# Fitting a minibinder to a leucine-rich receiver helix

An exposed leucine sat at the centre of the site, on a helix with acidic residues at one end, an arginine at the other and a loop alongside. The target was the response regulator receiver domain of a Fis family protein from Tepidiphilus.

Target sequence: MPRALLIDDEPDLRTLLTLALHRHGWQADAVGDCAGARRVLDDTATPYHLILTDLRLPDGNGLDLVRHARERRPLTPVVVLTAYGDIDTAVQAVKLGAHDFLTKPLRIERLAQLLEGFAQCPPDQDAPVDPAALRAALERNRWNQSRTARELGWTLAKLRYWMQRLGLTQ

Starting 70-residue minibinder: DIEEDIKLLKKFLRSLAKRHPEYREEVEEAFAKHDKSGADSEKYFKDLLSLFAKIVRNSDIQELIKQFFQ

Co-folded model of the target and the binder:
């Protein structure tokens, strides 16, 4: 059953989005602030197929939260929830690696289309990768990226992400 | 599963009633009606959503609730 993380400071929106997700076969965890979101994002034992986040949160900058989510869960899509007056900030979030944004008031039809697309993707389950272990795998494969990805059971995109993130070059 | 959705919505209505104590008795009455009738779960779910909408006045929330009735 696919799982989403909802990050929005409005408790009634968290309620209704949780209900909408459940009616579409998704589980939802919901948090109301940046501190709660960071705790959940850092606990990589819980995989997510999707992160839905507002950028206006009571205790911090939502753009920093998008950056944190991309660092901790690089293969999990992040979609920003925004009022139309905040679209410039949503564009900045996309430049930081958010997959898309949705405008408020939310339309369930648009949400359902997005949920269907992301249910097909495997969740990002991994804790941060050990640099020494990744380097050893690269060296075993003589730095062939495709072969290294196959040995690790990774996509090539995941391997390239972690190589860049960890500063690993031949 | 409509029965799990009803359980979840009841949990949320209890939390909402704590934030809006003037509606606490109305929320408790709505729960008691379901326990007695038990017949039409989809109608009951929509009745609970209507109660949620009555308590919550935010227009974005109201618009989202309307979509559950479509």
């Amino acid at each position: 059953m696919p799982r989403a993380l909802l990050i929005d400071d409005e408790p009634d929106l968290r309620t209704l989005l949780t209900l909408a997700l459940h009616r579409h076969g998704w589980q939802a965890d919901a948090v109301g602030d940046c501190a709660g979101a960071r705790r959940v994002l850092d606990d990589t034992a819980t995989p997510y197929h999707l992160i839905l986040t507002d950028l206006r949160l009571p205790d911090g900058n939502g753009l920093d939260l998008v950056r944190h989510a991309r660092e901790r869960r690089p293969l999990t899509p992040v979609v920003v929830l925004t009022a139309y007056g905040d679209i410039d900030t949503a564009v900045q979030a996309v430049k930081l690696g958010a997959h898309d944004f949705l405008t408020k008031p939310l339309r369930i039809e648009r949400l359902a289309q997005l949920l269907e697309g992301f249910a097909q993707c495997p969740p990002d389950q991994d804790a941060p990768v050990d640099p020494a272990a990744l380097r050893a795998a690269l060296e075993r494969n003589r730095w062939n990226q495709s072969r290294t990805a196959r040995e690790l059971g990774w996509t090539l995109a995941k391997l390239r992400y972690w190589m860049q993130r960890l500063g690993l070059t031949q | 599963d409509i029965e799990e959705d009803i359980k979840l919505l009841k949990k949320f209505l209890r939390s909402l009633a704590k934030r809006h104590p003037e509606y606490r008795e109305e929320v408790e009455e709505a729960f008691a009606k379901h326990d007695k009738s038990g017949a039409d779960s989809e109608k009951y779910f929509k009745d609970l959503l209507s109660l949620f909408a009555k308590i919550v006045r935010n227009s974005d929330i109201q618009e989202l609730i309307k979509q559950f009735f479509q």

All structures and binding effects described here were computed, and none was measured.

That leucine, target Leu16, initially lay against binder Phe52, Ile61, Leu64 and Ile65. Each mutant was built on the current lead, beginning with the starting design.

## Along the target helix

The first mutant carried I2A+R19W+D60V. Binder Ile2 had grazed target Arg23, Arg19 had met target Pro11 and formed a salt bridge with Asp12, and Asp60 had rested on target Pro105. Predicted affinity fell sharply. No reliable bound arrangement emerged, leaving the cause open.

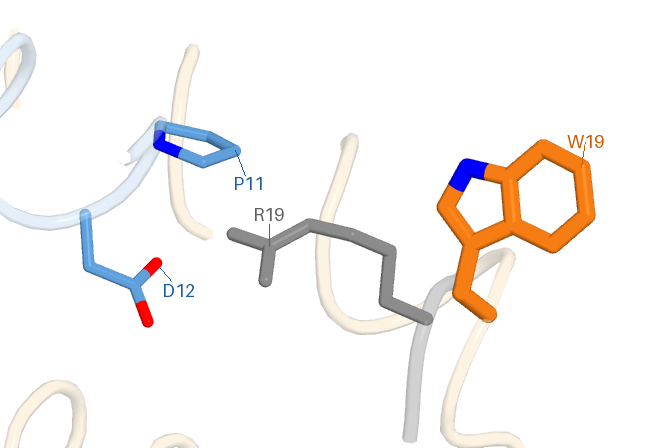
R19W near target Pro11 and Asp12, with the old side chain gray, the new one orange and target residues blue. These views use one predicted model apiece and draw its polar contacts as dashes; the description keeps to bonds found in a majority of the models.

In L8Q+F52Y+D60W, Asp60 changed alongside Leu8, which had touched target Leu19 and His22, and Phe52, which had covered target Asp12, Thr15 and Leu16. Predicted binding was weaker. The pose was uncertain, but added polar groups may have suited the target's leucines poorly.

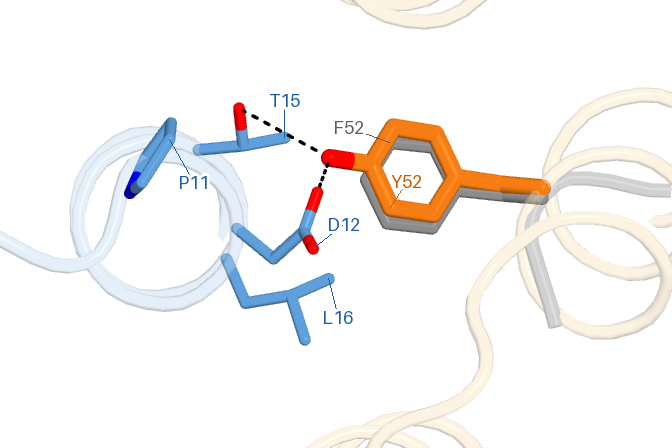
F52Y with target Pro11, Asp12, Thr15 and Leu16.

L8A+L16Q+E42Y+F52I revisited Leu8 and Phe52, adding binder Leu16 and Glu42, which had brushed target Asp12 and Arg23, respectively. This mutant was predicted to bind worse. It could not be placed confidently; smaller side chains at 8 and 52 perhaps covered the helix less well.

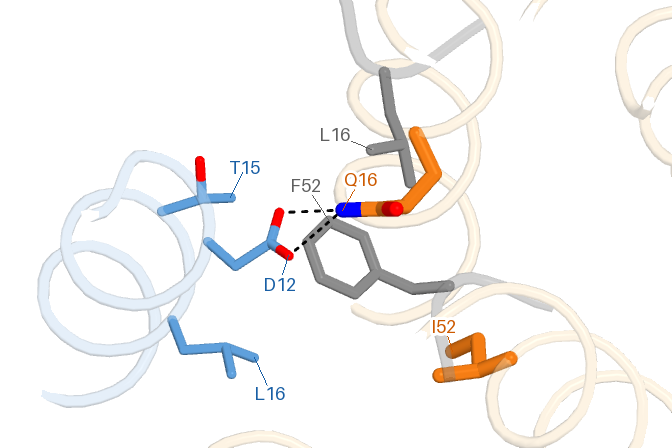
Binder swaps F52I and L16Q with target Asp12, Thr15 and Leu16.

## Between the arginine and the loop

D5Y+L16E+E63D+F68I replaced binder Leu16, the Asp5 that paired with target Arg23, the Glu63 on target Pro105, and Phe68, which lay among target Leu19, Ala20, Arg23 and Ile108. The combination was expected to reduce affinity greatly. Without a dependable pose, no single swap could be blamed.

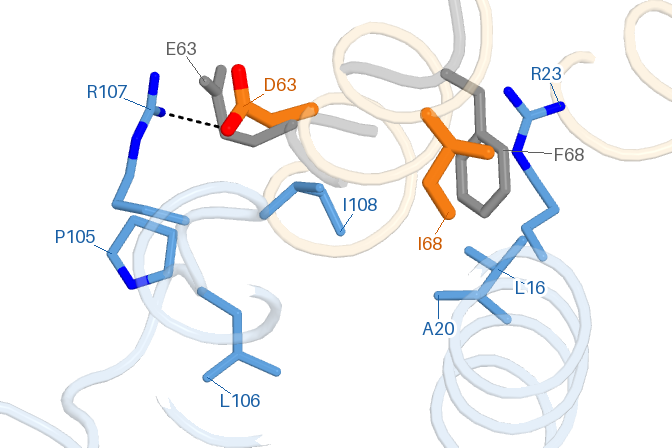
F68I and E63D with target Ala20, Arg23, Pro105 and Ile108.

Next came D5V+I65F+Q67W. Besides Asp5, it changed Ile65, on target Leu16, and Gln67, which hydrogen-bonded to the backbone of target Leu106 and Ile108. Predicted affinity fell. The new contacts were unclear, but tryptophan probably could not reproduce the bonds of an amide, which both donates and accepts.

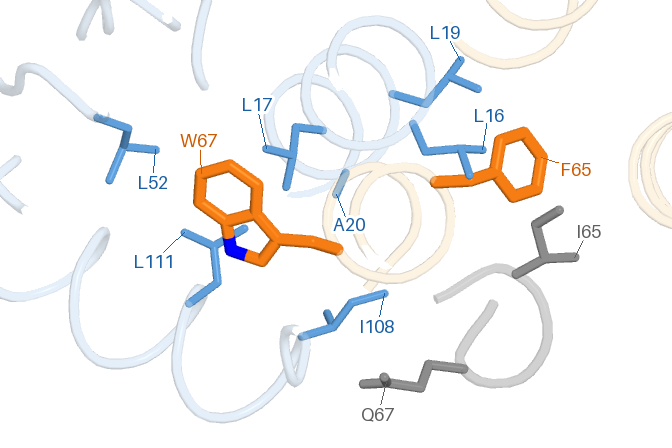
Q67W and I65F, laid onto the earlier pose, near target Leu16, Ala20 and Ile108.

L8Y+L9R+V56P+F68Q altered Leu8 and Phe68 again, plus Leu9, at the edge of target Leu19, and Val56, a loop residue against target Asp12. Predicted binding was much weaker. No clear pose formed, possibly because arginine and glutamine brought polarity to a largely nonpolar patch.

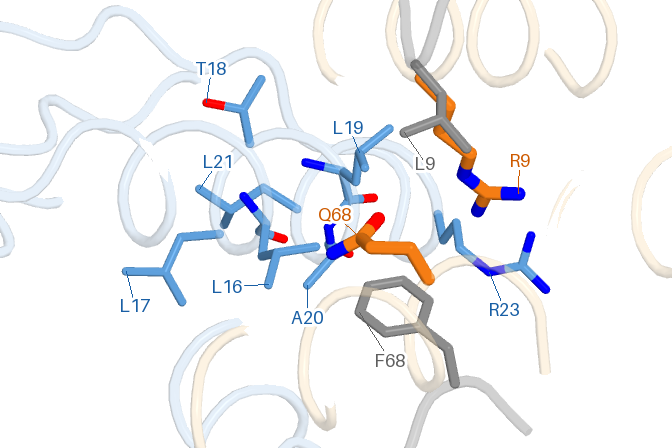
F68Q and L9R, laid onto the earlier pose, near target Leu19, Ala20 and Arg23.

## The acidic end and the neighbouring loop

L16H+R19E+A39L+I61N changed binder Leu16 and Arg19, both near target Asp12, and Ala39, which had no steady contact. It also replaced Ile61 in helix 4, which had leaned on target Asp12, Leu13 and Leu16. Predicted affinity rose sharply, and this became the current lead.

Asn61 hydrogen-bonded to target Glu10 while still touching target Leu16; the other new residues made no lasting contact. Helix 1 contacts rearranged, and binder Asp5 lost its salt bridge. A neutral amide plausibly suited this border between acidic and nonpolar surface, although it was never tested alone.

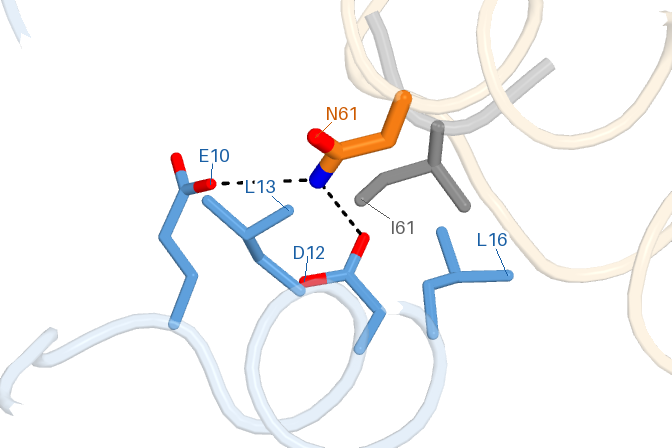
I61N with target Glu10, Asp12, Leu13 and Leu16.

L49T+I65M+Q67N involved Leu49, which had skimmed target Leu19, along with Ile65 on target Leu16 and the loop-binding Gln67. The mutant was predicted to bind far worse. Its placement was unreliable, but asparagine, one carbon shorter than glutamine, may have fallen short of the target backbone.

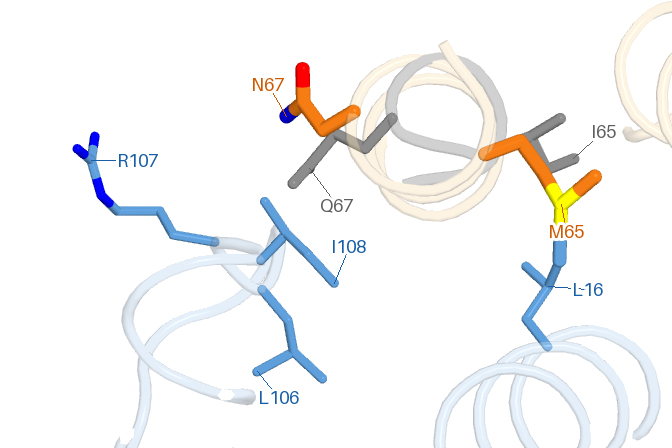
Q67N and I65M with target Leu16, Leu106, Arg107 and Ile108.

H16W+D60M+Q67N combined the same shortening with swaps at His16, then without a steady partner, and Asp60, against target Lys104 and Pro105. Predicted affinity fell steeply. The pose was again unresolved, and the shared Q67N was a plausible but unproven cause.

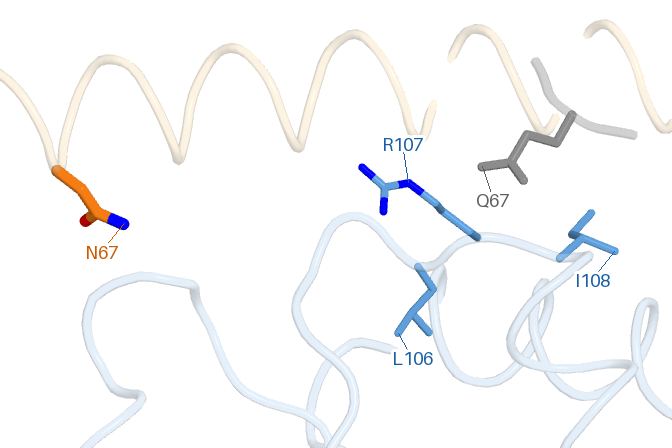
Q67N, laid onto the earlier pose, beside target Leu106, Arg107 and Ile108.

## The contact face of binder helix 4

D60E+N61D+L64Y+F68L changed Asp60, Asn61, Phe68 and also Leu64, which had nestled against target Leu16, Leu106 and Ile108. These swaps were expected to reduce affinity severely. No trustworthy pose resulted. Asp61 may have repelled target Glu10, or tyrosine may have crowded the space beside the loop.

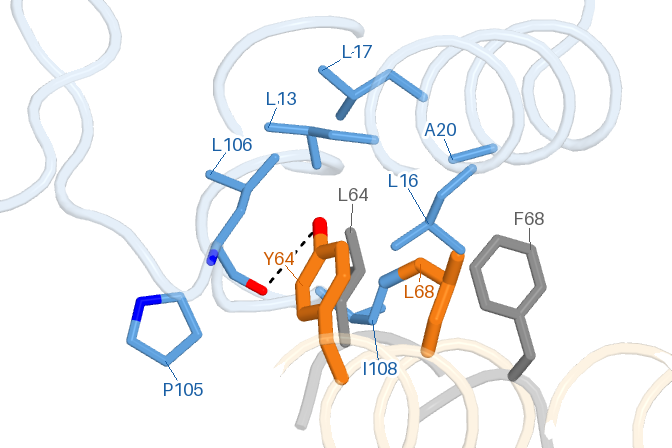
L64Y and F68L with target Leu16, Ala20, Leu106 and Ile108.

F45Y+F68L+F69L replaced three phenylalanines. Phe45 had touched target Leu19 and Arg23, Phe68 had reached from those residues to Ala20 and Ile108, and Phe69 had no regular partner. Predicted binding was stronger, and the mutant became the current lead.

Leu68 sat against target Ala20 and Ile108, and the backbones of binder residues 67 and 68 now hydrogen-bonded to target Arg23. Tyr45 only grazed target Leu19. The smaller leucine perhaps let the helix end settle near the arginine, suggesting that the preceding mutant had suffered from its other swaps.

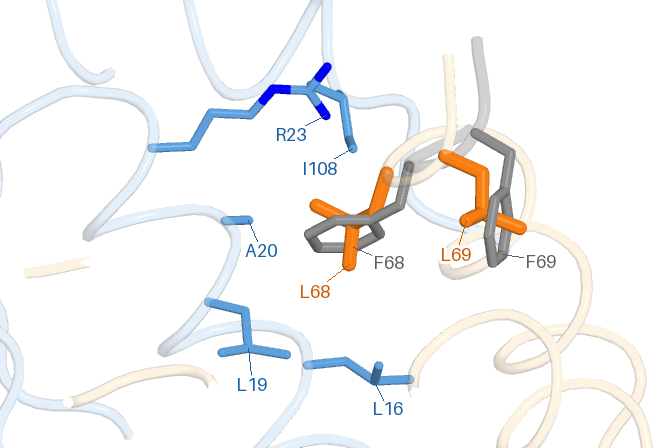
F68L and F69L with target Leu19, Ala20, Arg23 and Ile108.

In L9N+Q67S+Q70E, Leu9 had rested on target Leu19, Gln67 had held the target loop, and Gln70 had brushed target Arg23. Predicted affinity fell a long way. The binder shifted: Asn9 still touched target Leu19, but Glu70 had no steady contact and Leu64 left target Ile108. Ser67 touched that isoleucine without any of glutamine's hydrogen bonds, a likely source of the loss.

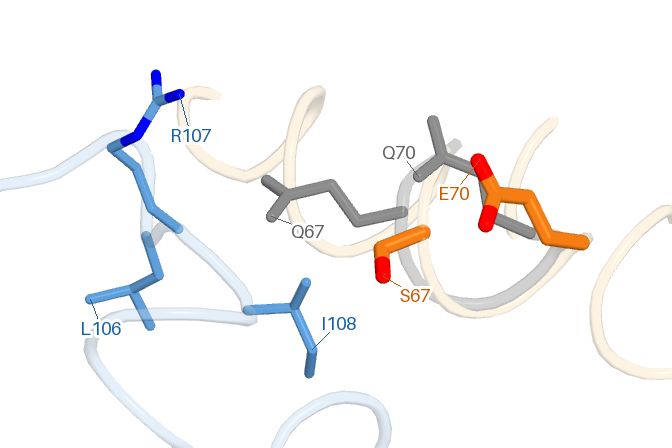
Q67S and Q70E with target Leu106, Arg107 and Ile108.

D1G+Y45H+L68G changed the unengaged Asp1, Tyr45 at the margin of target Leu19, and Leu68 on target Ala20 and Ile108. It was predicted to bind much worse. The pose was undefined; glycine probably removed useful nonpolar contact and may have loosened the helix.

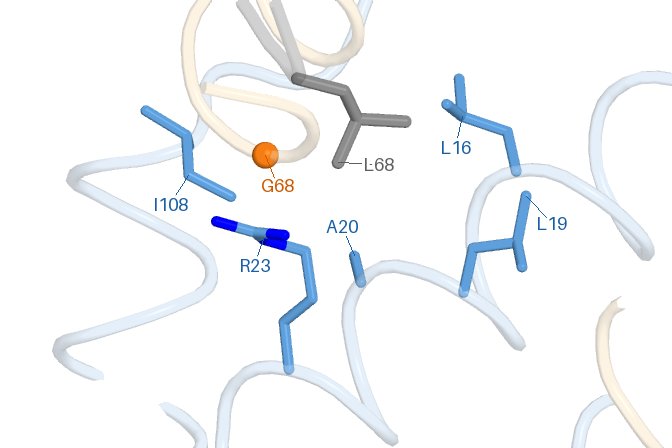
L68G with target Leu16, Ala20, Arg23 and Ile108.

D1M+D60Y+N61F+Q67A replaced Asp1, Asp60 beside target Lys104 and Pro105, and the amides bonded to target Glu10 and the loop backbone. Predicted binding was far weaker. Met1 reached target Met1 and His22, Tyr60 kept its neighbours, and Phe61 met target Leu13 and Leu16. The side-chain hydrogen bonds at 61 and 67 were gone, however, and the added nonpolar contact apparently could not compensate.

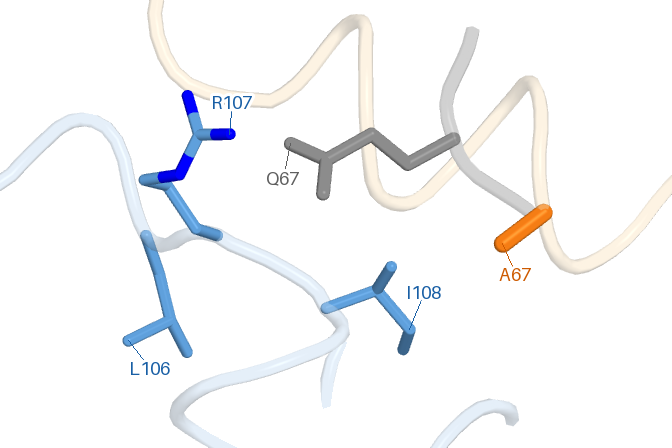
Q67A with target Leu106, Arg107 and Ile108.

H16L+H34Y+L68F restored two starting residues and changed His34, which lacked a target partner. In the current lead, His16 now hydrogen-bonded to target Asp12, and the Leu68 backbone to target Arg23. The swaps were expected to reduce affinity substantially. No pose was convincing, but losing the histidine's bond or enlarging residue 68 could have contributed.

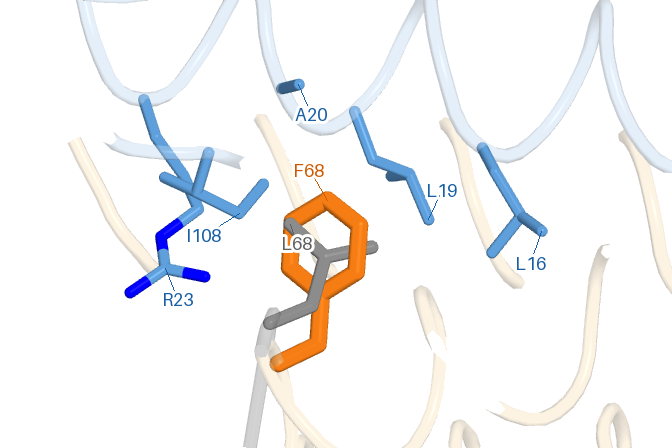
L68F with target Leu19, Ala20, Arg23 and Ile108.

## Binder helix 1 and the central leucines

E4M+F12A+K43E changed Phe12, which had lain on target Pro11 and Thr15, and Glu4 and Lys43, neither steadily engaged. The set was expected to enhance affinity and became the current lead.

Met4 reached target His22, Ala12 scarcely met target Thr15, and Glu43 remained unengaged. Elsewhere, binder Glu63 gained a salt bridge to target Arg107, and Leu68 reached target Leu19. Trading a bulky ring for a flexible contact farther along helix 1 may have improved the seating, though the swaps were not separated.

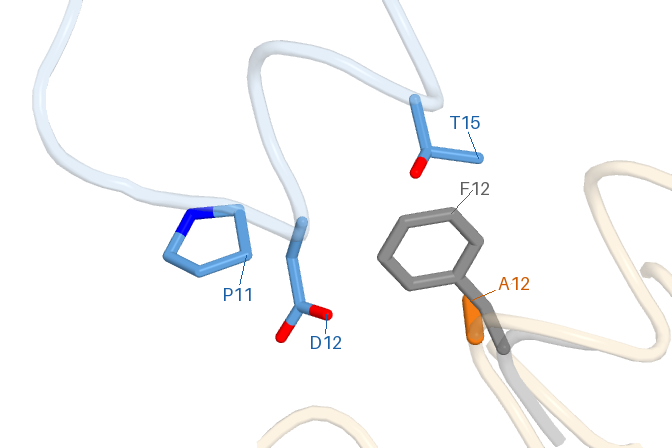
F12A with target Pro11, Asp12 and Thr15.

L8I+S15R+K18R altered Leu8, on target Thr18 and Leu19, and two helix 1 residues without stable contacts. Predicted affinity was essentially unchanged, so the current lead stayed. Ile8 kept target Leu19, and Arg15 touched target Pro11 and formed a salt bridge with Asp12. Binder Glu63 lost its bridge to target Arg107, so gains and losses may have cancelled.

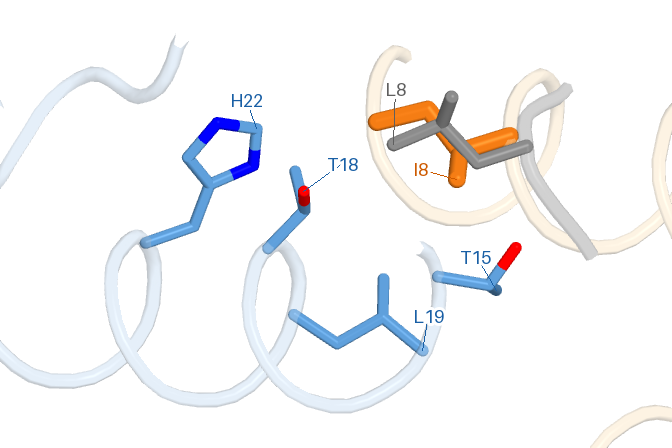
L8I with target Thr15, Thr18, Leu19 and His22.

L8D+F52M+D60S+L68I changed Leu8, Phe52 on target Asp12 and Leu16, Asp60 at the target loop, and Leu68 between helix and loop. The mutant was predicted to bind worse. Met52 kept its partners, but Asp8 lost target Leu19, Ser60 lost target Lys104, and Ile68 lost target Leu19, Ile108 and the Arg23 bond. The Glu63 salt bridge also disappeared. Thinner coverage of target Leu19 was one likely cost.

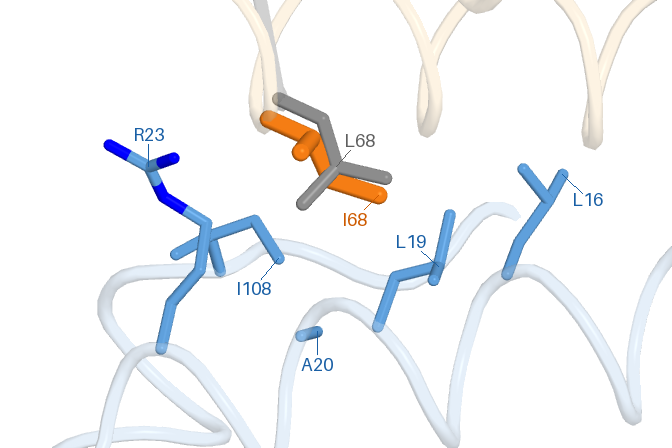
L68I with target Leu16, Leu19, Ala20, Arg23 and Ile108.

## The whole interface

The best design carried E4M+F12A+L16H+R19E+A39L+K43E+F45Y+I61N+F68L+F69L and was predicted to bind far better than the start, with a confidently modelled interface.

Final sequence: DIEMDIKLLKKALRSHAKEHPEYREEVEEAFAKHDKSGLDSEEYYKDLLSLFAKIVRNSDNQELIKQLLQ

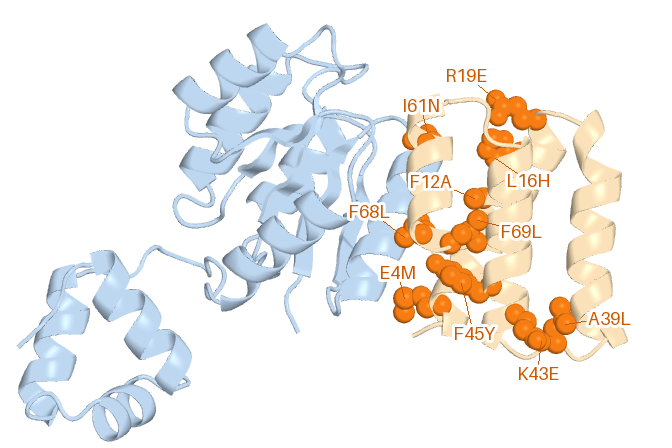
The final complex, with the target pale blue, the binder pale orange and side chains that differ from the start as orange spheres.

The predictions favored a nonpolar centre: binder Phe52, Leu64, Ile65 and Leu68 around target Leu16, binder Leu8 and Leu9 on target Leu19, and Met4 against target His22. Leucine at 68 also reached target Ala20 and Ile108 while its backbone bonded to Arg23.

Around that centre, they favored polar side chains of suitable reach. Binder Gln67 held the backbone of the target loop, and every mutant replacing it was predicted to bind worse. Binder Asn61 and His16 bonded to target Glu10 and Asp12, respectively, while binder Asp60 and Glu63 lay by the basic target Lys104 and Arg107.

The predictions argued against shortening or enlarging residue 67, replacing Phe52 or Asp60, placing an acid or aromatic ring at 61, and using polar or tiny residues at 8 or 68. Because every mutant combined several swaps, these preferences remained inferences.